Biochemist: Which surface of the target does this nanobody cover?

Structural biologist: A short helix, the neighbouring strand and part of a second helix. The target is an alphaproteobacterial response regulator with CheY-like receiver, AAA-type ATPase and DNA-binding domains, and our sequence may represent just one domain. Every structure and outcome here is computed, and none is measured.

Biochemist: The target sequence is: MSDGVVLIVEDETMILLDLESALEEAGFQVVGVRNAAEALAAFDPDPTRFKAVLTDIRLGPGQSGWEIARHLRRSNSTIPVVYMSGDSAVHWGAEGVPNSIMITKPFFLPQIITAVSQLLNARQAPETHI

The starting nanobody, numbered sequentially rather than by an antibody scheme, is: EVQLVESGGGLVQPGGSLTLSCAASGFTSDINPDAWYRQAPGKKRELVAGIDSGGYTEYDDSVKGRFTISRDNAKNSVYLQMNSLRAEDTAVYYCARFELTGTLWFAPVWGQGTLVTVSS

Predicted structure:
Amino acid sequence: MSDGVVLIVEDETMILLDLESALEEAGFQVVGVRNAAEALAAFDPDPTRFKAVLTDIRLGPGQSGWEIARHLRRSNSTIPVVYMSGDSAVHWGAEGVPNSIMITKPFFLPQIITAVSQLLNARQAPETHI
Amino acid sequence: EVQLVESGGGLVQPGGSLTLSCAASGFTSDINPDAWYRQAPGKKRELVAGIDSGGYTEYDDSVKGRFTISRDNAKNSVYLQMNSLRAEDTAVYYCARFELTGTLWFAPVWGQGTLVTVSS
Repeated sequence: MSDGVVLIVEDETMILLDLESALEEAGFQVVGVRNAAEALAAFDPDPTRFKAVLTDIRLGPGQSGWEIARHLRRSNSTIPVVYMSGDSAVHWGAEGVPNSIMITKPFFLPQIITAVSQLLNARQAPETHI
Repeated sequence: EVQLVESGGGLVQPGGSLTLSCAASGFTSDINPDAWYRQAPGKKRELVAGIDSGGYTEYDDSVKGRFTISRDNAKNSVYLQMNSLRAEDTAVYYCARFELTGTLWFAPVWGQGTLVTVSS
């Protein structure tokens, strides 16, 4: 079994650096990118490379985090997804991929670590619905 | 056990009105975001209207001015008043309630859906 990497998609440089540092301190390997084009370029050559994705919803021009997650799920149907959002939770109901987590801004870095860890544990557990 | 049950769907002519109801039970918090969604055959589910825990509302542009979301906390119910209905409003309408798990994230609970058909 090869080690997995957490893909981080965040267009704000300072936030991206903080996320990378927190996940690395928690023991994860990470690849940080700033937009959808870079995320797909990192993912598409090997869809099994990443064990989870953490993405901001609004990423400036180009595809949003909603569209990134849907794209990734076409090739890795169960990849854990954590969204970071400034919008209300109700947008998750229309746009979110199944079995994902949405963390509303402002957030604390331990929330991110907890969310990623919980989704990784749930991916290994039996699912009976949804 | 948490549950949402929609009602009030049916057949209506263009220009008509319907009121959808969503009765909630089993929830431990009285202040959860609620929303109505709709899904037409072969199409993606789309947000119609939302109401947050503080009562702030938002609407899809296609329904603004025609639809109104409201909540009655005493009856633990959420409503969607639909006026000036059009053929393109035909869909299965779902309510959802978003439980806040501590301060970390929301997990939606869905109703079964109620069919609205707008046809002459």

How would the binder replacements D34T, Y56K and A107P together change engagement?

Structural biologist: They strengthen predicted engagement, and this becomes the working design. In CDR3, Pro107 rests against target Trp92, where alanine had no lasting contact. Residue 34 in CDR1 still only grazes target Val90, and residue 56 in CDR2 stays off the interface. Binder Thr103 gains hydrogen bonds to target Thr104 and Gln111, while binder Trp105 leaves target Ile101, Thr114 and Gln118. Proline may reshape the loop, but no replacement can be credited alone.

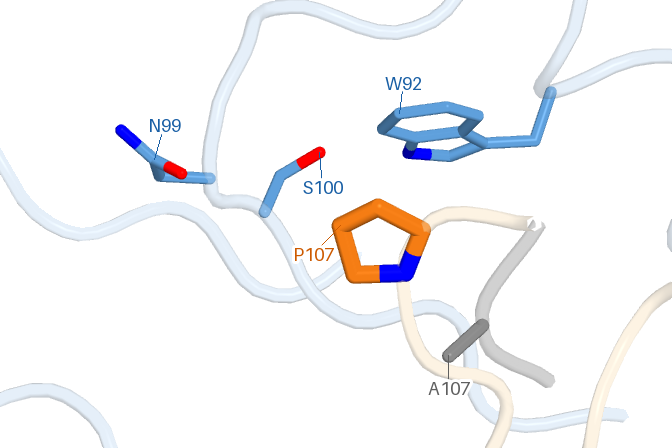
A107P near target Trp92, Asn99 and Ser100, with the old side chain gray, the new one orange and target residues blue. The close-ups each come from a single predicted structure, whose polar contacts are dashed; a bond that most other predictions lack is treated as absent in the text.

Biochemist: Where does E58D stand relative to the working design?

Structural biologist: Behind it in predicted binding. Glu58 in CDR2 hydrogen-bonds to target Ser88 and His91, whereas aspartate holds neither. The charge is the same, so the side chain is probably just too short.

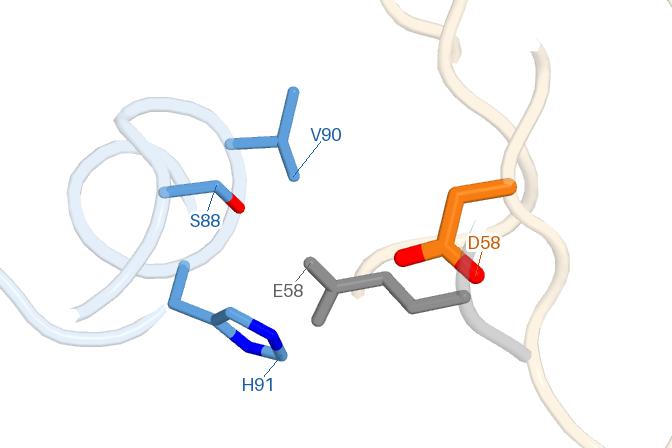
E58D beside target Ser88, Val90 and His91.

Biochemist: Does G50E cost or gain us anything?

Structural biologist: It costs a great deal of predicted binding. Gly50 in CDR2 has no persistent target contact, and the variant cannot be placed reliably, so contacts don't explain the loss. There may be no room for a charged side chain here.

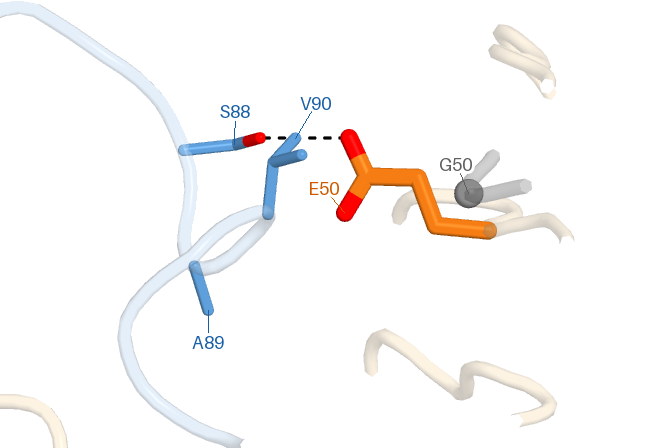
G50E with target Ser88, Ala89 and Val90.

Biochemist: How does binding shift, if at all, with P108V?

Structural biologist: It is predicted to shift downward. Valine keeps this CDR3 position against target Trp92, but neighbouring Pro107 loses its contact with that ring. Proline's constrained backbone may supply something that hydrophobicity alone cannot.

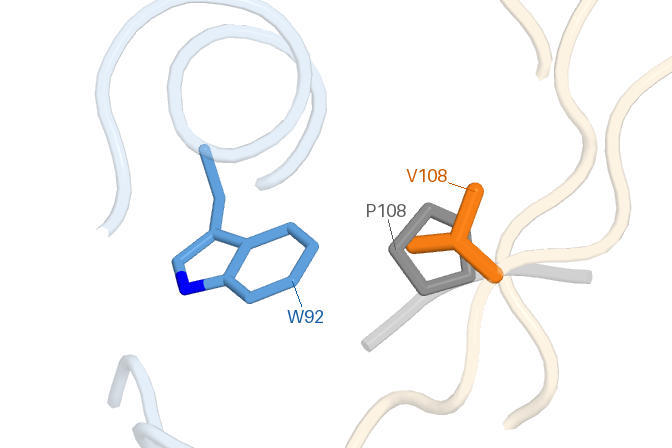
P108V beside target Trp92.

Biochemist: What is the expected affinity change for P108N?

Structural biologist: A large predicted decrease, with no dependable bound arrangement. A polar amide is probably a poor substitute for proline's nonpolar ring against target Trp92.

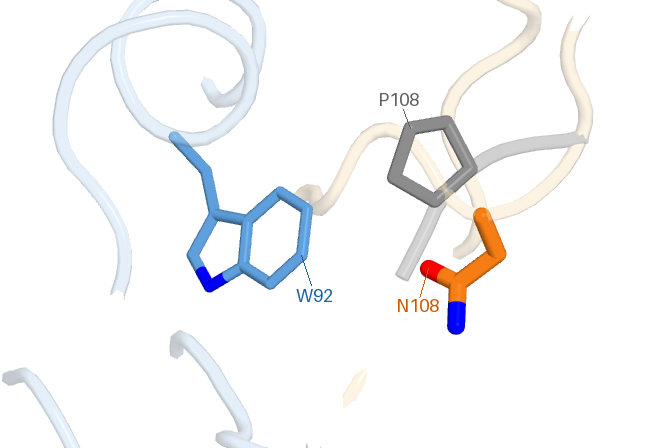
P108N overlaid on the earlier pose, with target Trp92.

Biochemist: How would P108E change engagement?

Structural biologist: It greatly weakens modelled engagement, leaving the binder's placement uncertain. Glutamate would both loosen the backbone and put a charge where proline covers target Trp92, and shielding a charge from water is costly.

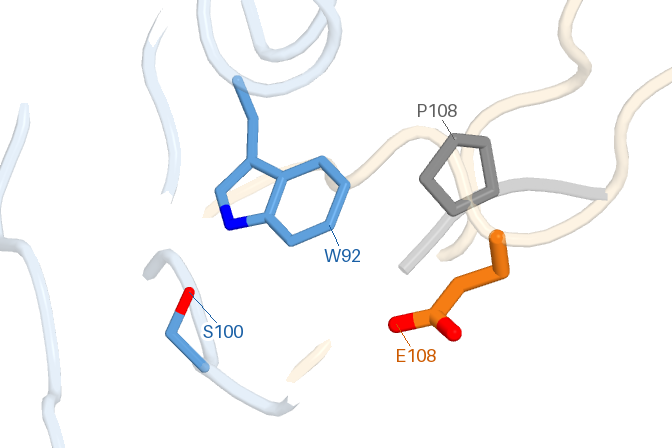
P108E overlaid on the earlier pose, with target Trp92 and Ser100.

Biochemist: Where does a step combining E58Y, W105N and P107N stand?

Structural biologist: Far behind the working design in the predictions, with no trustworthy complex. Binder Trp105 normally lies against target Ala89, Met102 and Thr104, and pairs its backbone with that of Met102. This step removes that large ring, the proline on target Trp92 and the glutamate bonded to target Ser88 and His91. Any of these could matter.

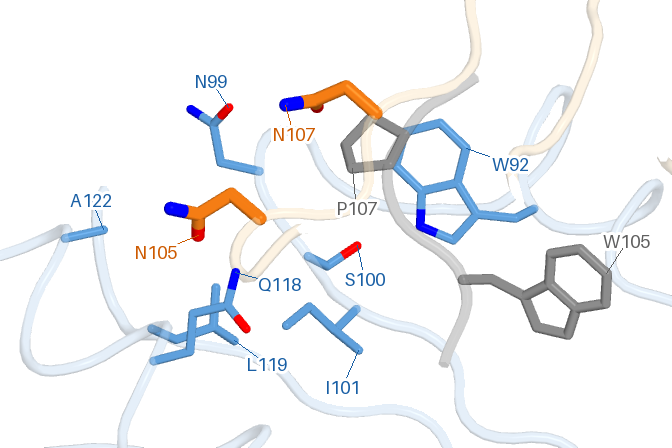
W105N and P107N overlaid on the earlier pose, with target residues including Trp92, Ile101 and Gln118.

Biochemist: Do F98I, L104I and P108A, all in CDR3, cost or gain us anything?

Structural biologist: They cost predicted binding. Ile98 keeps phenylalanine's contacts with target Ala89 and Val90 but misses Trp92, which Ala108 now only brushes. Ile104 retains target Ile103 and adds Gln111. Thinner coverage of Trp92 is a plausible cause, though the effects aren't separated.

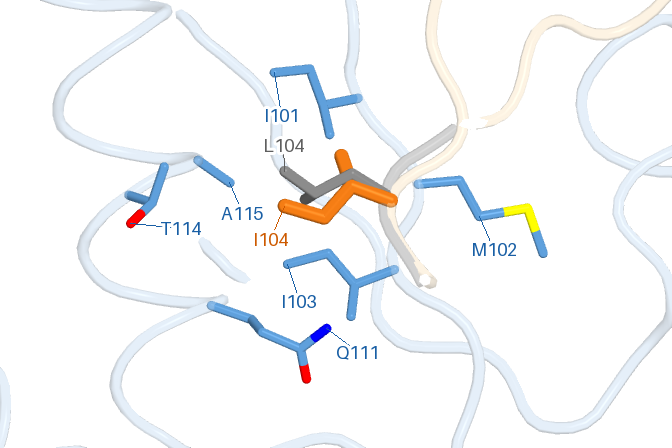
L104I among target residues including Ile103, Gln111 and Thr114.

Biochemist: How does binding shift with T34N and F98D?

Structural biologist: Sharply downward, by prediction, and no clear binding mode emerges. Binder Thr34 hardly reaches target Val90, while Phe98 sits against target Ala89, Val90 and Trp92. I would chiefly suspect the carboxylate on that nonpolar patch.

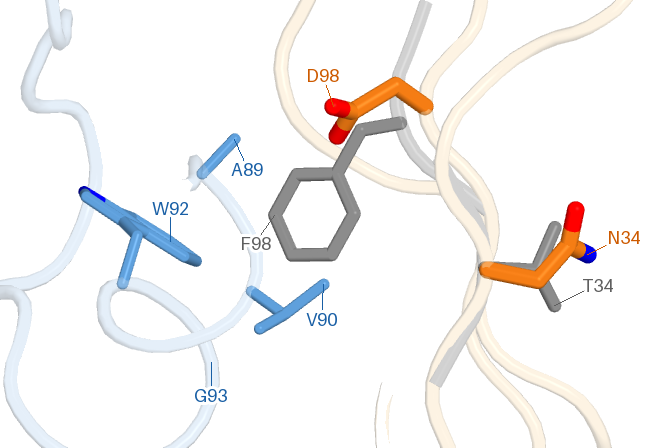
F98D and T34N overlaid on the earlier pose, with target Ala89, Val90, Trp92 and Gly93.

Biochemist: What affinity change is expected for F98V with P108F?

Structural biologist: A large computed decrease, without a reliable structure. Both original residues touch target Trp92. Valine may be too short to reach it and phenylalanine too bulky for proline's place, so staying hydrophobic appears insufficient.

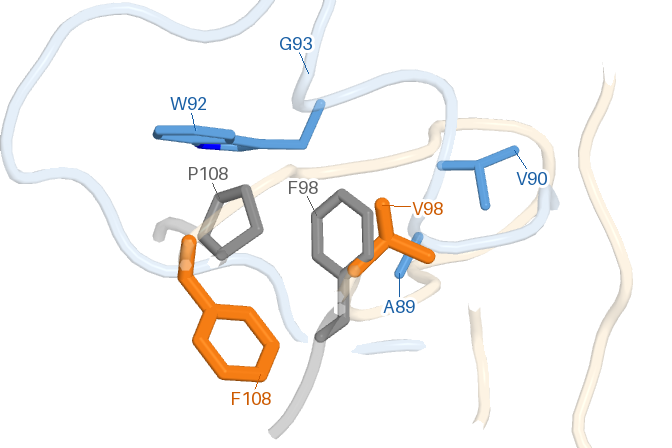
F98V and P108F overlaid on the earlier pose, with target Ala89, Val90, Trp92 and Gly93.

Biochemist: How would T34F with F98W change engagement?

Structural biologist: Predicted engagement is about unchanged, so the working design stays. Phe34 makes no lasting contact, and Trp98 keeps target Val90 while giving up Ala89 and Trp92. Binder Pro107 picks up target Asn99. Losing the Trp92 contact at position 98 thus seems tolerable here, perhaps because a large aromatic ring remains.

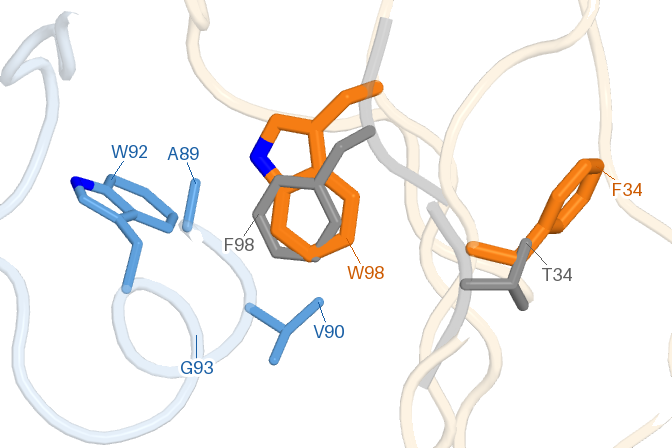
F98W and T34F with target Ala89, Val90, Trp92 and Gly93.

Biochemist: Where does T103G with P108T stand?

Structural biologist: Far behind in modelled binding, with no convincing placement. Binder Thr103 pairs its backbone with target Thr104 and hydrogen-bonds to Gln111. Glycine could make that stretch too flexible, but losing Pro108 from target Trp92 might suffice, given the single replacements there.

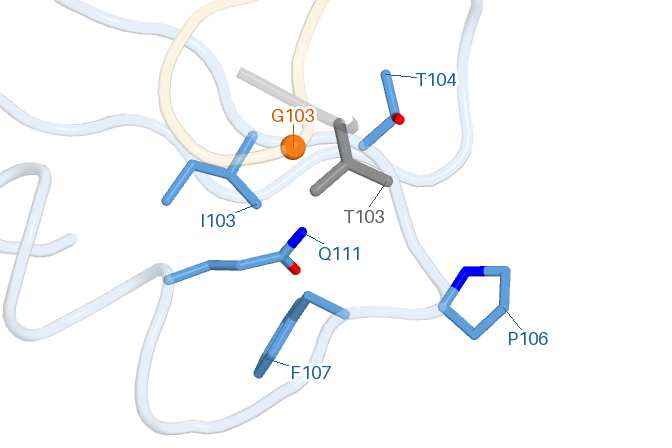
T103G overlaid on the earlier pose, with target residues including Thr104, Phe107 and Gln111.

Biochemist: Do F98Y and L104I cost or gain us anything?

Structural biologist: They gain predicted binding, and both enter the working design. Tyr98 gives up target Ala89 but stays against Val90 and Trp92, and adds hydrogen bonds to the backbone of Val90 and Gly93, as its hydroxyl would allow. Ile104 extends leucine's contact with target Ile103 to Gln111 and Thr114. L104I also appeared in a losing combination, and neither replacement is tested alone.

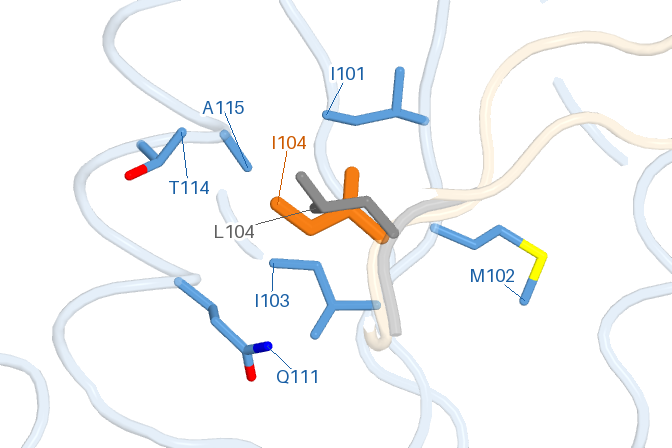
L104I with target residues including Ile103, Gln111 and Thr114.

Biochemist: How does binding shift with E58I and T103L?

Structural biologist: Steeply downward in the predictions, and the complex becomes uncertain. Isoleucine cannot reproduce glutamate's hydrogen bonds to target Ser88 and His91, and leucine has no hydroxyl to offer target Gln111. Lost polar contacts at either site could be responsible.

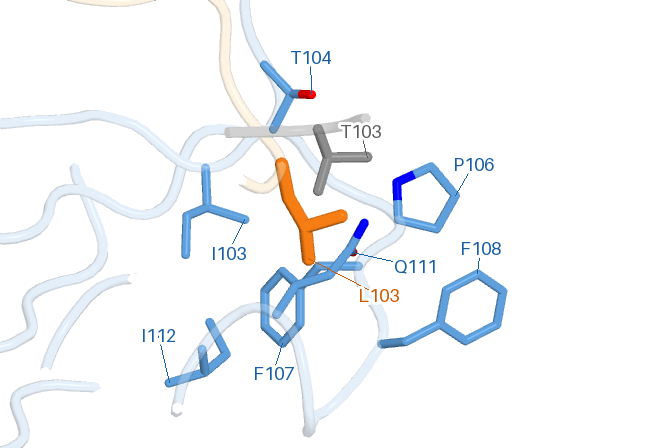
T103L overlaid on the earlier pose, with target residues including Thr104, Phe107 and Gln111.

Biochemist: What is the expected affinity change for F106E?

Structural biologist: A predicted increase, so it joins the working design. Phe106 in CDR3 lay against target Ile101 and Gln118, whereas glutamate merely skims Trp92. Binder Tyr37, Tyr98 and Leu100 gain contacts with target Ala94, Ala89 and Thr104, respectively. However, the hydrogen bonds from Glu58 to target Ser88 and from Tyr98 to target Val90 go, and Pro107 leaves target Trp92. That trade doesn't clearly explain the gain; perhaps the loop settles better with a water-loving residue here.

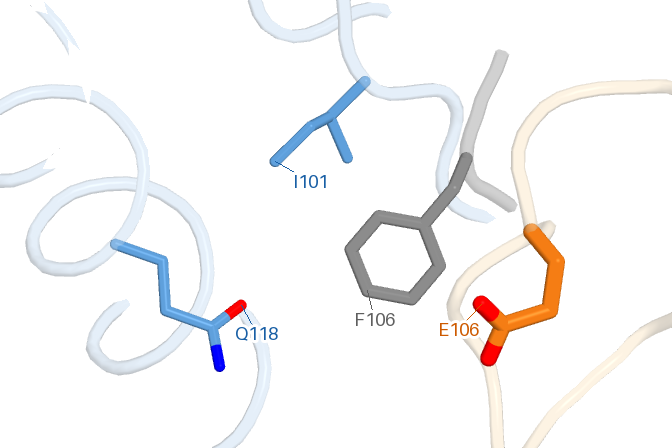
F106E with target Ile101 and Gln118.

Biochemist: How would A35E, I104Y and P107M change engagement?

Structural biologist: They severely weaken predicted engagement, leaving no credible bound model. Ala35 in CDR1 sits against target Val90, Ile104 now lightly touches the target's strand and second helix, and Pro107 meets target Thr128. A charge beside Val90, extra bulk or a looser CDR3 could each contribute.

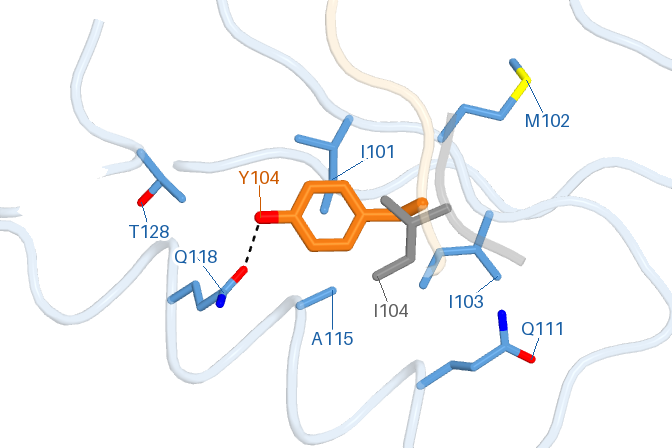
I104Y among target residues including Ile101, Ile103, Gln111 and Ala115.

Biochemist: Where does T103N stand relative to the working design?

Structural biologist: About level in predicted binding, so threonine stays. Asparagine preserves the backbone pairing with target Thr104 and the hydrogen bond to Gln111. It adds bonds to the backbone of target Thr104 and Pro106 but loses contact with Phe107. Extra hydrogen bonds need not help, since they replace bonds to water.

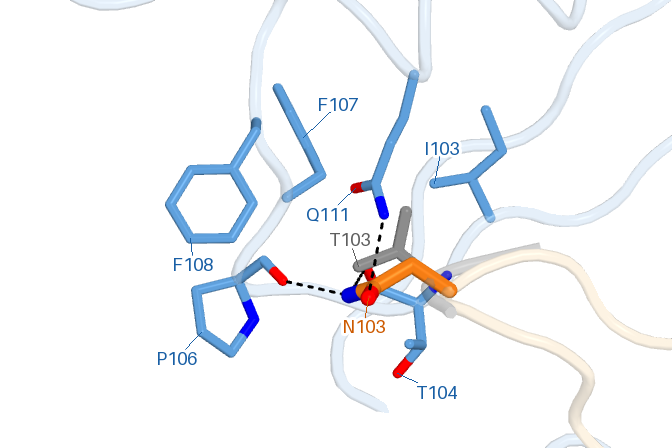
T103N with target residues including Thr104, Pro106, Phe107 and Gln111.

Biochemist: Which design ranks highest overall?

Structural biologist: The one carrying D34T, Y56K, F98Y, L104I, F106E and A107P. It is predicted to bind far better than the start, and its interface is modelled with confidence.

Its sequence is: EVQLVESGGGLVQPGGSLTLSCAASGFTSDINPTAWYRQAPGKKRELVAGIDSGGKTEYDDSVKGRFTISRDNAKNSVYLQMNSLRAEDTAVYYCARYELTGTIWEPPVWGQGTLVTVSS

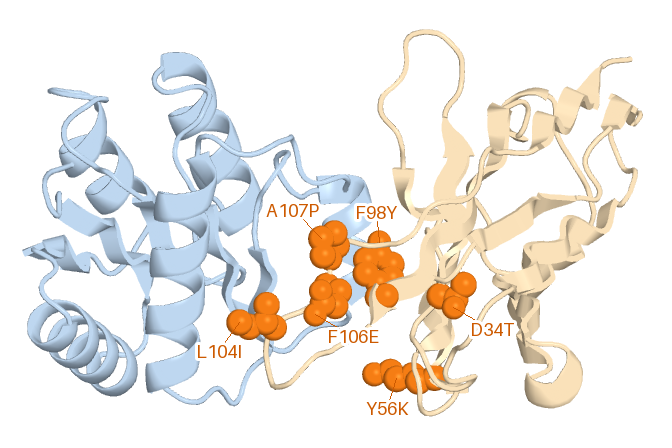
The whole final complex, with the target pale blue, the binder pale orange and side chains that differ from the start as orange spheres.

Biochemist: So what does this target want from a binder?

Structural biologist: The predictions favor close, largely nonpolar coverage of target Val90 and Trp92. Binder Ala35 and framework Tyr37 and Leu47 surround Val90, while Trp105 and Pro108 cover Trp92. An aromatic residue suits binder position 98, where tyrosine spans both and also bonds to the target backbone.

They also favor well-placed polar groups: glutamate at binder position 58 to reach target His91, threonine or asparagine at 103 for target Gln111, and backbone pairing from binder 103 and 105 to the target strand. At binder 106, glutamate is preferred to phenylalanine.

They argue against shortening Glu58, putting glutamate in place of Gly50 or giving up Pro108. Less certainly, because those replacements came in combinations, they also disfavor small or charged residues at binder 98 and a charge at 35.